The target was the SCP2 domain-containing protein from Burkholderiales: MTKIEAIKRINDRLGKPALTDKNTHFSSVVAYGTDEGWWLKIPFLTFKQDLHFVLNNEKTKSFQHLTIKGGQILSPAMKFRSTDGAADAFMTAAAPKRLIDLLQGGSKYNFTKHVVSEYRY

The starting antibody Fv, numbered sequentially along each chain, was: VH: EVQLVQSGAEVKKPGASVKVSCKASGYTFIYYTYHWVRQAPGQGLEWIGGIIPVLDTTFYRRKFQGRVTMTADTSTSTVYMELSSLRSEDTAVYYCARSREFFIFSLDYWGQGTLVTVSS VL: DVQVTQSPSSLSASVGDRVTITCRSSQSSDPDYGNTFLSWYLHKPGKAPQLLIYEDDILQSGVPDRFSGSGSGTDFTLTISSLQPEDFATYYCQQDYGDTVTFGQGTKVEIK

Computed backbone of the complex, before any changes:
């Protein structure tokens, strides 16, 4: 599943072009230490805008669609790790129903409430 | 080379305002959060507040809420702190500093300091 | 507000001594937000503060390895394993909690 294909599938289900390449972050499962999961990199410039995440898992042939309203995660108290103008987060694919930022020293934020739909392909 | 260069010393009367500038160079300005810290004579370091220029977001220590305004000009890579209704106890050296990370506040680079003297 | 208390407020030591400064915070972390962190600074008259230790125990680049940080939760320690002439200064701990930065009162390290 590619980013373009996932955007098309989601927009077709919504009946409108809500997702664009610019407002959508696509992450496929990658290795991270002894774990595997989704690495998110969220540019600071986009924190005030509505964001879409697509968490793709090629092993299960599925992806999850998340939405975050502009400003919802905008706070220094969230304590995201960051590099080069972006917040970083990592969520394990071993627990796809509990999408928690597991980066050491990171936010520990639970993204699960932002899941709006799942897709199979 | 990472540098934070502050404006020069100021002498003010009680009730006036002061605006201190802090110009950043040698790195990408909008990737960092900026803080203002002061030290009054014979006292320790006191955090005043901070600003996230890219988000146009400020956060102030409660003691200074209502008297401090922090601003940034991304085109000149400069942050400002304005303190109003000055009192003699506001006499201090004022430092700007940047955080190592955007949301995690350890202050790795500091300006040279600006002496603000408030006297009648 | 978070309170951060250093101990001792001052100490006298000789070159080569092992020096230990402690820092206690009234708060550790918020269960609804990410971690809090403690930093240590060195400050000499007429100079800007210098970051020594960040994230509780990580040595800042360019800082000599005679400096070390330890501790977690509410109790933290800065150790100087062998005091050098340039280490006579005032030391501050600083906690990052929520959107607030809090400094300890400072510890002045003086030559004996």
């Amino acid at each position: 599943m590619t980013k373009i294909e996932a955007i098309k599938r989601i927009n077709d289900r919504l009946g409108k072009p809500a997702l664009t390449d610019k407002n959508t972050h696509f992450s496929s499962v990658v290795a991270y230490g002894t774990d595997e999961g989704w690495w998110l990199k969220i540019p600071f410039l986009t924190f005030k805008q509505d964001l879409h995440f697509v968490l793709n898992n090629e092993k299960t042939k599925s992806f999850q669609h998340l939405t975050i309203k502009g400003g919802q995660i905008l706070s220094p108290a969230m304590k995201f790790r960051s590099t080069d103008g972006a917040a970083d987060a990592f969520m394990t694919a071993a627990a796809p129903k509990r999408l928690i930022d597991l980066l050491q020293g990171g936010s520990k934020y639970n993204f699960t409430k932002h899941v709006v739909s799942e897709y199979r392909y | 080379e990472v540098q934070l260069v502050q404006s020069g010393a100021e002498v003010k009367k009680p009730g006036a305002s002061v605006k201190v500038s802090c110009k950043a160079s040698g790195y990408t300005f909008i990737y960092y959060t900026y803080h203002w810290v002061r030290q009054a004579p014979g006292q320790g370091l006191e955090w005043i507040g901070g600003i996230i220029p890219v988000l146009d977001t400020t956060f102030y220590r409660r003691k200074f809420q209502g008297r401090v305004t922090m601003t940034a000009d991304t085109s000149t890579s400069t942050v400002y702190m304005e303190l109003s209704s000055l009192r003699s106890e506001d006499t201090a050296v004022y430092y700007c500093a940047r955080s190592r990370e955007f949301f995690i506040f350890s202050l790795d680079y500091w300006g040279q300091g600006t002496l603000v003297t408030v006297s009648s | 507000d978070v309170q951060v208390t250093q101990s001792p407020s001052s100490l006298s030591a000789s070159v080569g001594d092992r020096v230990t400064i402690t820092c206690r915070s009234s708060q550790s972390s918020d269960p609804d937000y990410g971690n809090t962190f403690l930093s240590w600074y060195l400050h000499k008259p007429g100079k800007a503060p210098q970051l020594l230790i960040y994230e509780d125990d990580i040595l800042q680049s360019g800082v000599p390895d005679r400096f070390s940080g330890s501790g977690s939760g509410t109790d933290f320690t800065l150790t100087i394993s062998s005091l050098q002439p340039e280490d006579f200064a005032t030391y501050y701990c600083q906690q990052d909690y929520g959107d607030t930065v809090t400094f300890g009162q400072g510890t002045k390290v003086e030559i004996k």

All structures and outcomes here were computed predictions, and binding was never measured.

The first design made the swap heavy L55->F in CDR-H2, where leucine had touched target L74 and formed a backbone hydrogen bond to target K48. It was a better predicted binder and became the incumbent. The phenylalanine lost the hydrogen bond but kept L74 and reached the target's helical F44 and F47. The larger ring probably covered this hydrophobic patch more fully.

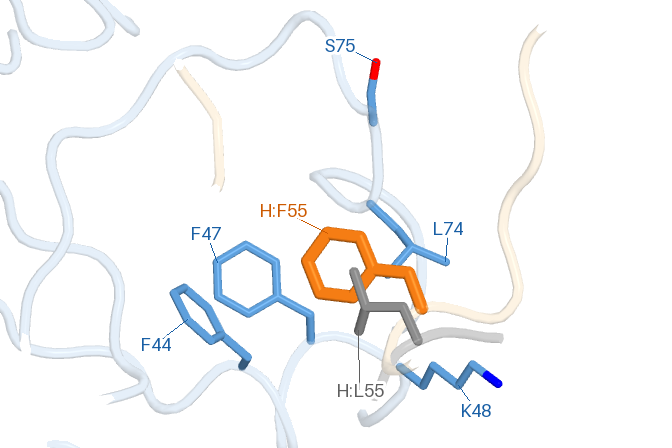
Heavy L55->F, with the old side chain in gray, the new one in orange and target F44, F47, K48, L74 and S75 in blue. Throughout, dashed lines are the polar contacts of just the one model drawn; the text counts only contacts that most of the models share.

Light Y33->F removed the hydroxyl from a CDR-L1 tyrosine that rested against target A77. Predicted binding was essentially unchanged, and the incumbent stayed. Phenylalanine made the same contact, suggesting that the hydroxyl contributed little.

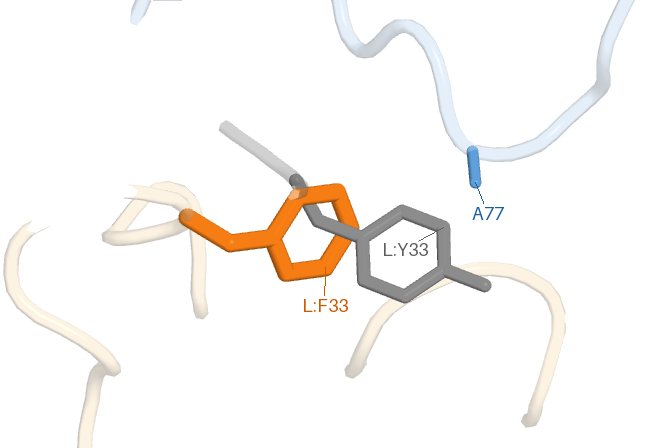
Light Y33->F beside target A77.

Heavy I52->M replaced a branched CDR-H2 side chain that lay against P76 in a target loop. The swap was predicted to strengthen binding and was carried forward. Methionine still touched P76, and nearby heavy F55 recovered the backbone hydrogen bond to target K48. The more flexible side chain may have let CDR-H2 settle more comfortably onto the target.

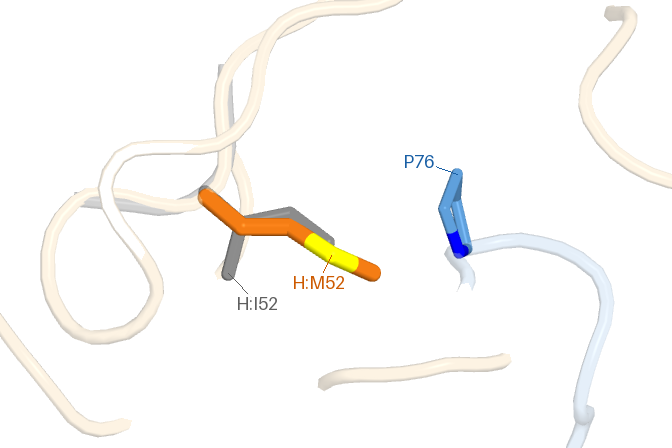
Heavy I52->M next to target P76.

In CDR-H1, heavy Y31->F altered a ring that contacted target loop residues D84 and G85. The result was neither a predicted gain nor a loss, so tyrosine was retained. The contacts persisted with phenylalanine and apparently did not depend on the hydroxyl.

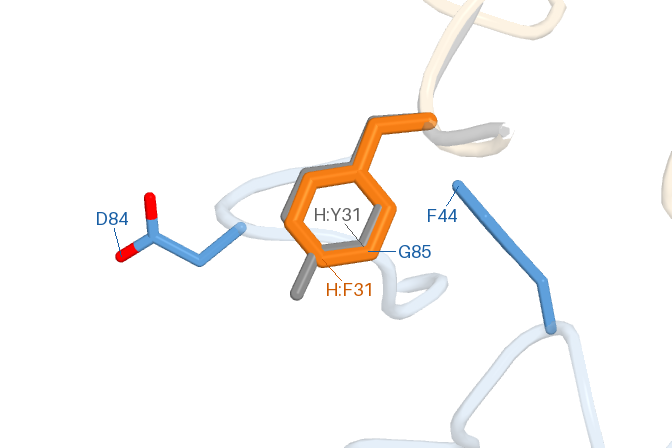
Heavy Y31->F with target F44, D84 and G85.

The next design combined heavy T57->V + heavy F103->L + light N35->I. Heavy T57 had only grazed target L74 and P76, whereas heavy F103, in CDR-H3, sat among target F47, M78, K79 and F80. Light N35 had touched target G105 and hydrogen-bonded to K108 and the G106 backbone. The combination was a poorer predicted binder and was dropped. Valine contacted target P76. Leucine also reached P76 and kept a backbone hydrogen bond to K79, but lost F47 and M78. Isoleucine lay against target G105 and K108 without the asparagine's hydrogen bonds, and heavy I104 moved from target R81 to K79. Losing either the aromatic ring or the polar amide could have accounted for the result.

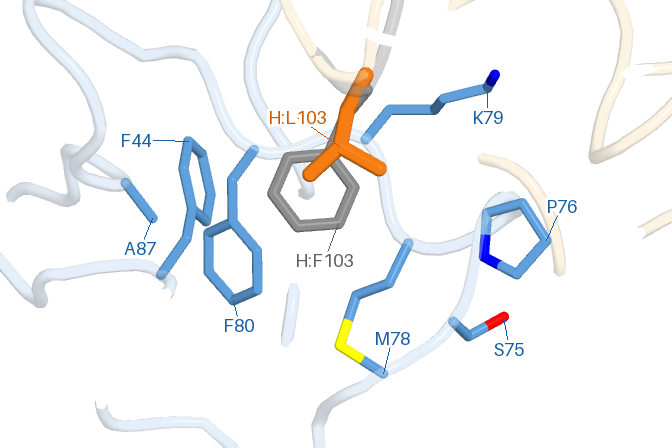
Heavy F103->L among target residues including P76, M78, K79 and F80.

Heavy Y31->H put a smaller, more polar ring where tyrosine met target D84 and G85. Predicted binding stayed about level, and the swap was not kept. Histidine preserved that packing. Elsewhere, light N35 lost its hydrogen bond to target K108 at no evident cost.

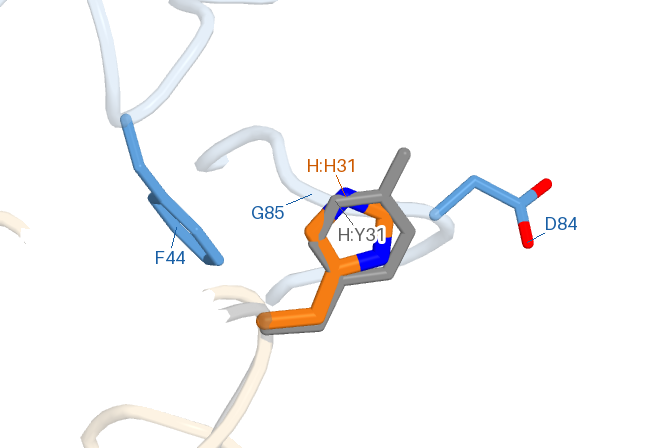
Heavy Y31->H near target F44, D84 and G85.

Heavy V54->L lengthened a CDR-H2 side chain that touched the target's helical F44 and L45. This was predicted to destabilize the complex, and valine remained. Leucine touched the same residues, while heavy Y31 and F103 both gained contact with target F44. The contacts did not explain the loss, although the longer side chain may have fitted awkwardly against the helix.

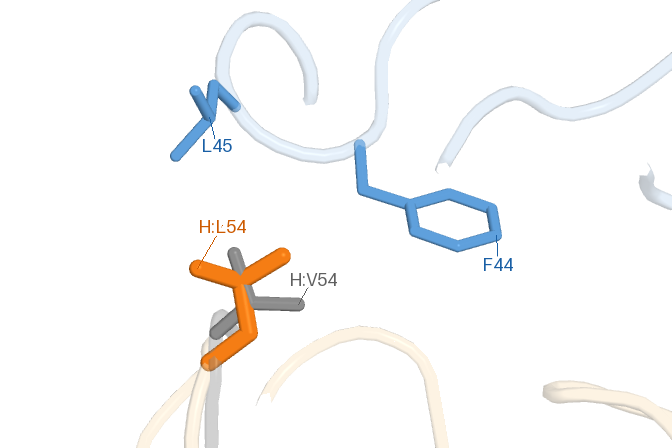
Heavy V54->L against target F44 and L45.

With heavy Y31->N, the ring lying on target D84 and G85 gave way to a small amide. The design was a comparable predicted binder and did not displace the incumbent. Asparagine retained only G85, which suggested that neither the ring nor its contact with D84 was essential.

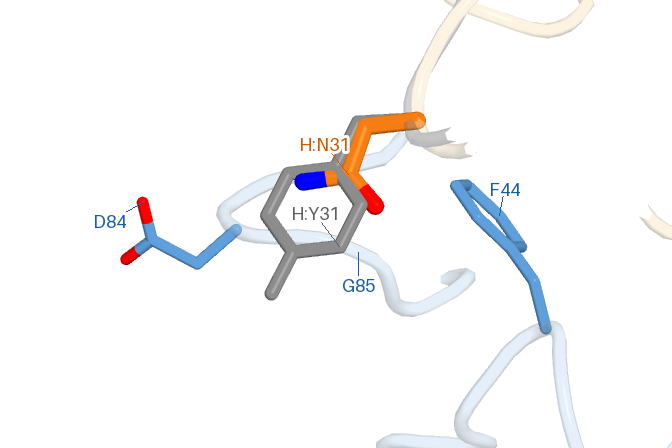
Heavy Y31->N alongside target F44, D84 and G85.

Light G34->R added a long, charged side chain at a CDR-L1 position whose backbone hydrogen-bonded to that of target S107. The predicted effect was neutral, and glycine stayed. Arginine rested on target S107 and K108, but the hydrogen bond disappeared, so the new packing may simply have offset the lost bond.

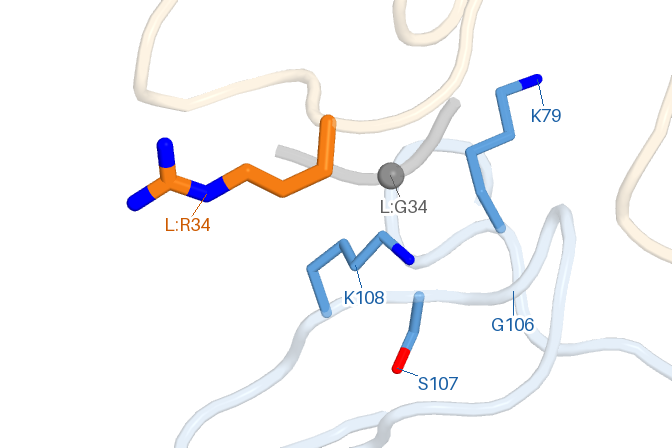
Light G34->R with target K79, G106, S107 and K108.

Heavy M52->P + heavy F103->R + light G98->K changed three loops together. Heavy M52 had touched target P76, and heavy F103 had contacted target F47, M78, K79 and F80. Both heavy F103 and light G98 had formed backbone hydrogen bonds to K79. The outcome was a large predicted loss, and the design was discarded. The binder shifted on the target, leaving the proline and lysine without stable contacts and the arginine touching only K79. Heavy F59 and F105 left target P76, and heavy F55 lost its bond to target K48. New positive charges near target K79, lost aromatic packing and a proline-distorted CDR-H2 were all plausible causes that could not be separated.

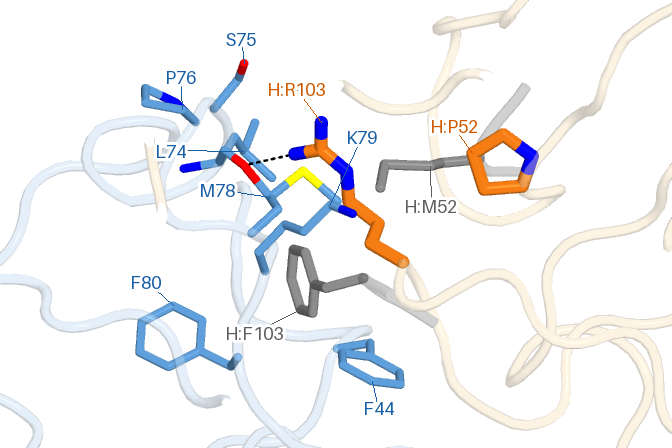
Heavy M52->P + heavy F103->R with target residues including F44, P76, M78, K79 and F80.

Heavy T58->P + heavy F102->L + light D30->P followed. Of the old residues, only heavy F102 had consistently engaged the target, lying against F44 and making a backbone hydrogen bond to S82. The set was predicted to stabilize the complex and became the incumbent. Leucine kept F44 but not the bond to S82, and neither proline made a lasting contact. Elsewhere, heavy Y31 gained target F44, heavy F103 gained target P76 and light Y33 gained target Y109, while heavy V54 lost target L45. The prolines may have stiffened their loops in a useful shape, or leucine may have eased packing around F44, but no swap was tested alone.

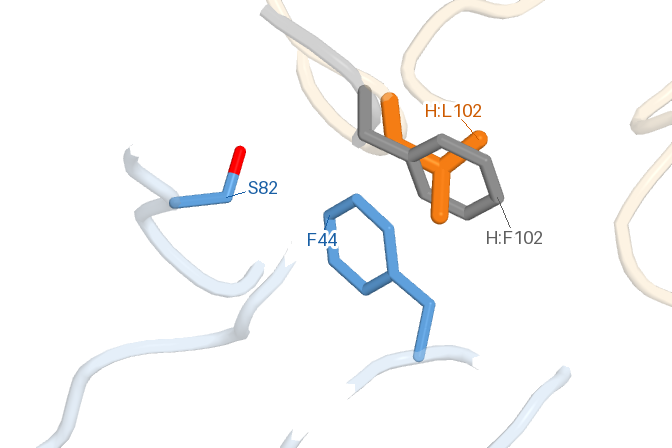
Heavy F102->L beside target F44 and S82.

Heavy Y31->F was then repeated on this incumbent, where the tyrosine touched target F44 as well as D84 and G85. Predicted binding again hardly moved, and tyrosine was kept. Phenylalanine reproduced those contacts, so the hydroxyl seemed dispensable here too.

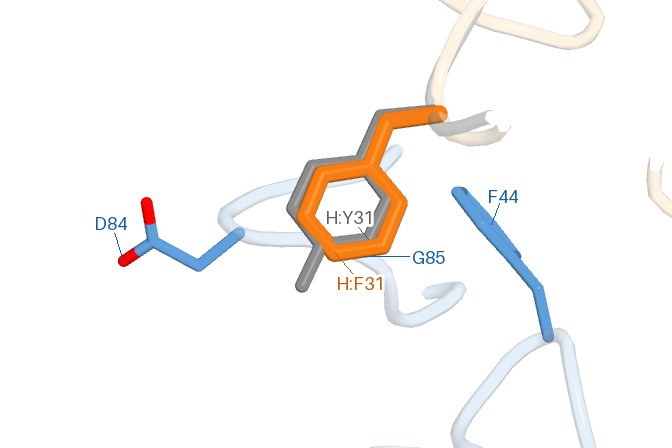
Heavy Y31->F shown with target F44, D84 and G85.

Heavy F59->M exchanged a CDR-H2 ring on target P76 for a flexible hydrophobic chain. The design was predicted to bind about as well as the incumbent and was not adopted. Methionine held on to P76, which gained contact with heavy T57 and lost it with heavy F105. Nonpolar cover of this proline seemed achievable in more than one way.

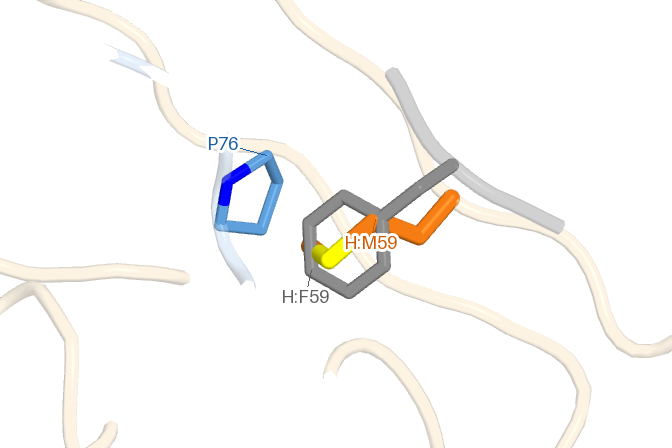
Heavy F59->M against target P76.

Heavy L102->Y + heavy F103->V + heavy I104->P rewrote the middle of CDR-H3. On the target, the leucine had touched F44, the phenylalanine F47, P76, M78, K79 and F80, and the isoleucine R81. The swaps were predicted to weaken binding greatly and were rejected. The binder could not be placed reliably, so no new contacts could be assigned. Valine may have been too short to replace the ring, or proline may have bent the loop, and a contribution from tyrosine could not be excluded.

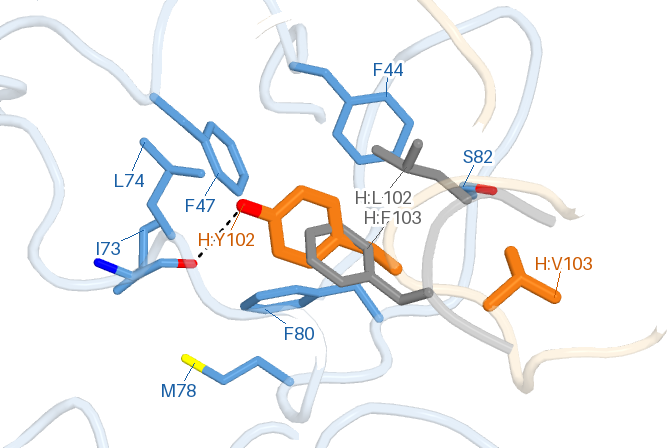
Heavy L102->Y + heavy F103->V with target residues including F44, F47, M78 and F80.

In heavy V54->D + heavy L102->M + light G98->Y, both old heavy residues had contacted target F44, and the glycine backbone had hydrogen-bonded to target K79. This design was a poorer predicted binder, and the incumbent stood. Aspartate only brushed target F44, L45 and K48, while methionine kept F44. Tyrosine preserved the bond to K79 and added target A77. Heavy F103 lost target P76, and light N35 lost a hydrogen bond to the target G105 backbone. Placing a charge beside the hydrophobic helix was a likely cost, though the other swaps may have shared responsibility.

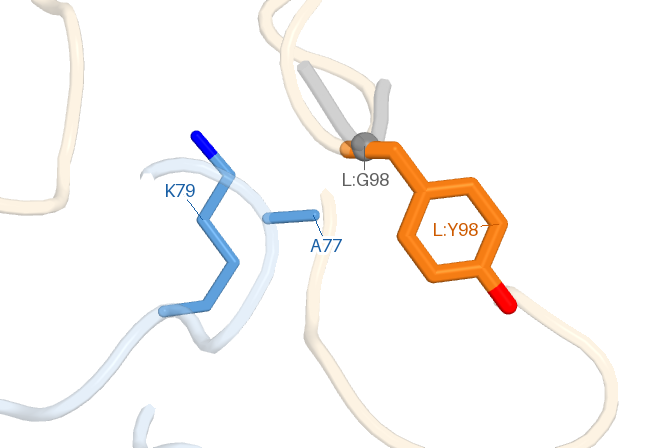
Light G98->Y near target A77 and K79.

Heavy F103->Y added a hydroxyl to the ring seated among target F47, P76, M78, K79 and F80. There was no clear predicted gain or loss, and phenylalanine remained. Tyrosine kept those contacts, reached target L74 and hydrogen-bonded to the backbones of target I73 and L74. However, heavy Y31, I104 and F105 lost target F44, R81 and P76, respectively. The site appeared to accommodate either ring, with the new bonds perhaps balanced by looser packing nearby.

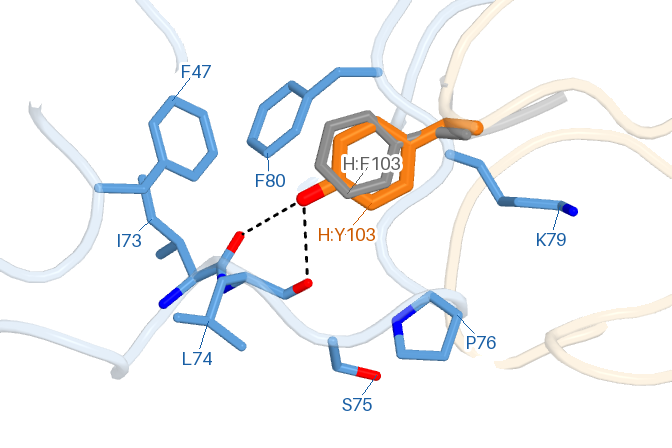
Heavy F103->Y among target residues including F47, I73, L74, P76, K79 and F80.

The best design overall carried heavy I52->M + heavy L55->F + heavy T58->P + heavy F102->L + light D30->P and was a far better predicted binder than the starting antibody. Its sequence was: VH: EVQLVQSGAEVKKPGASVKVSCKASGYTFIYYTYHWVRQAPGQGLEWIGGIMPVFDTPFYRRKFQGRVTMTADTSTSTVYMELSSLRSEDTAVYYCARSRELFIFSLDYWGQGTLVTVSS VL: DVQVTQSPSSLSASVGDRVTITCRSSQSSPPDYGNTFLSWYLHKPGKAPQLLIYEDDILQSGVPDRFSGSGSGTDFTLTISSLQPEDFATYYCQQDYGDTVTFGQGTKVEIK

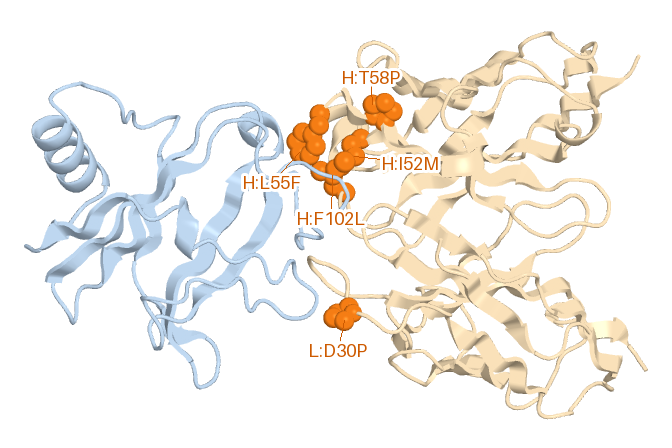
The whole final complex, with the target in pale blue, the binder in pale orange and side chains that differ from the start as orange spheres.

Overall, the predictions favored hydrophobic cover of the target's F44 and F47 and its loop from L74 to F80. This meant phenylalanine at heavy 55, flexible methionine at heavy 52, compact valine at heavy 54 and an aromatic ring at heavy 103. Heavy 59 accepted phenylalanine or methionine, and heavy 31 tolerated every replacement tried. Leucine at heavy 102 and prolines at heavy 58 and light 30 were supported only as a group.

Around this core, the modelled interface retained salt bridges from heavy E101 and light E55 to target R81, and from light D96 to target K79, although these acidic residues were never varied. Light G34 and N35 supplied hydrogen bonds to the target loop from G105 to K108. The predictions disfavored leucine at heavy 54. They also disfavored, with less certainty because the swaps came in combinations, a charge at heavy 54, a nonaromatic residue at heavy 103, proline at heavy 52 or 104, a nonpolar residue at light 35, and positive charge at heavy 103 or light 98, beside target K79.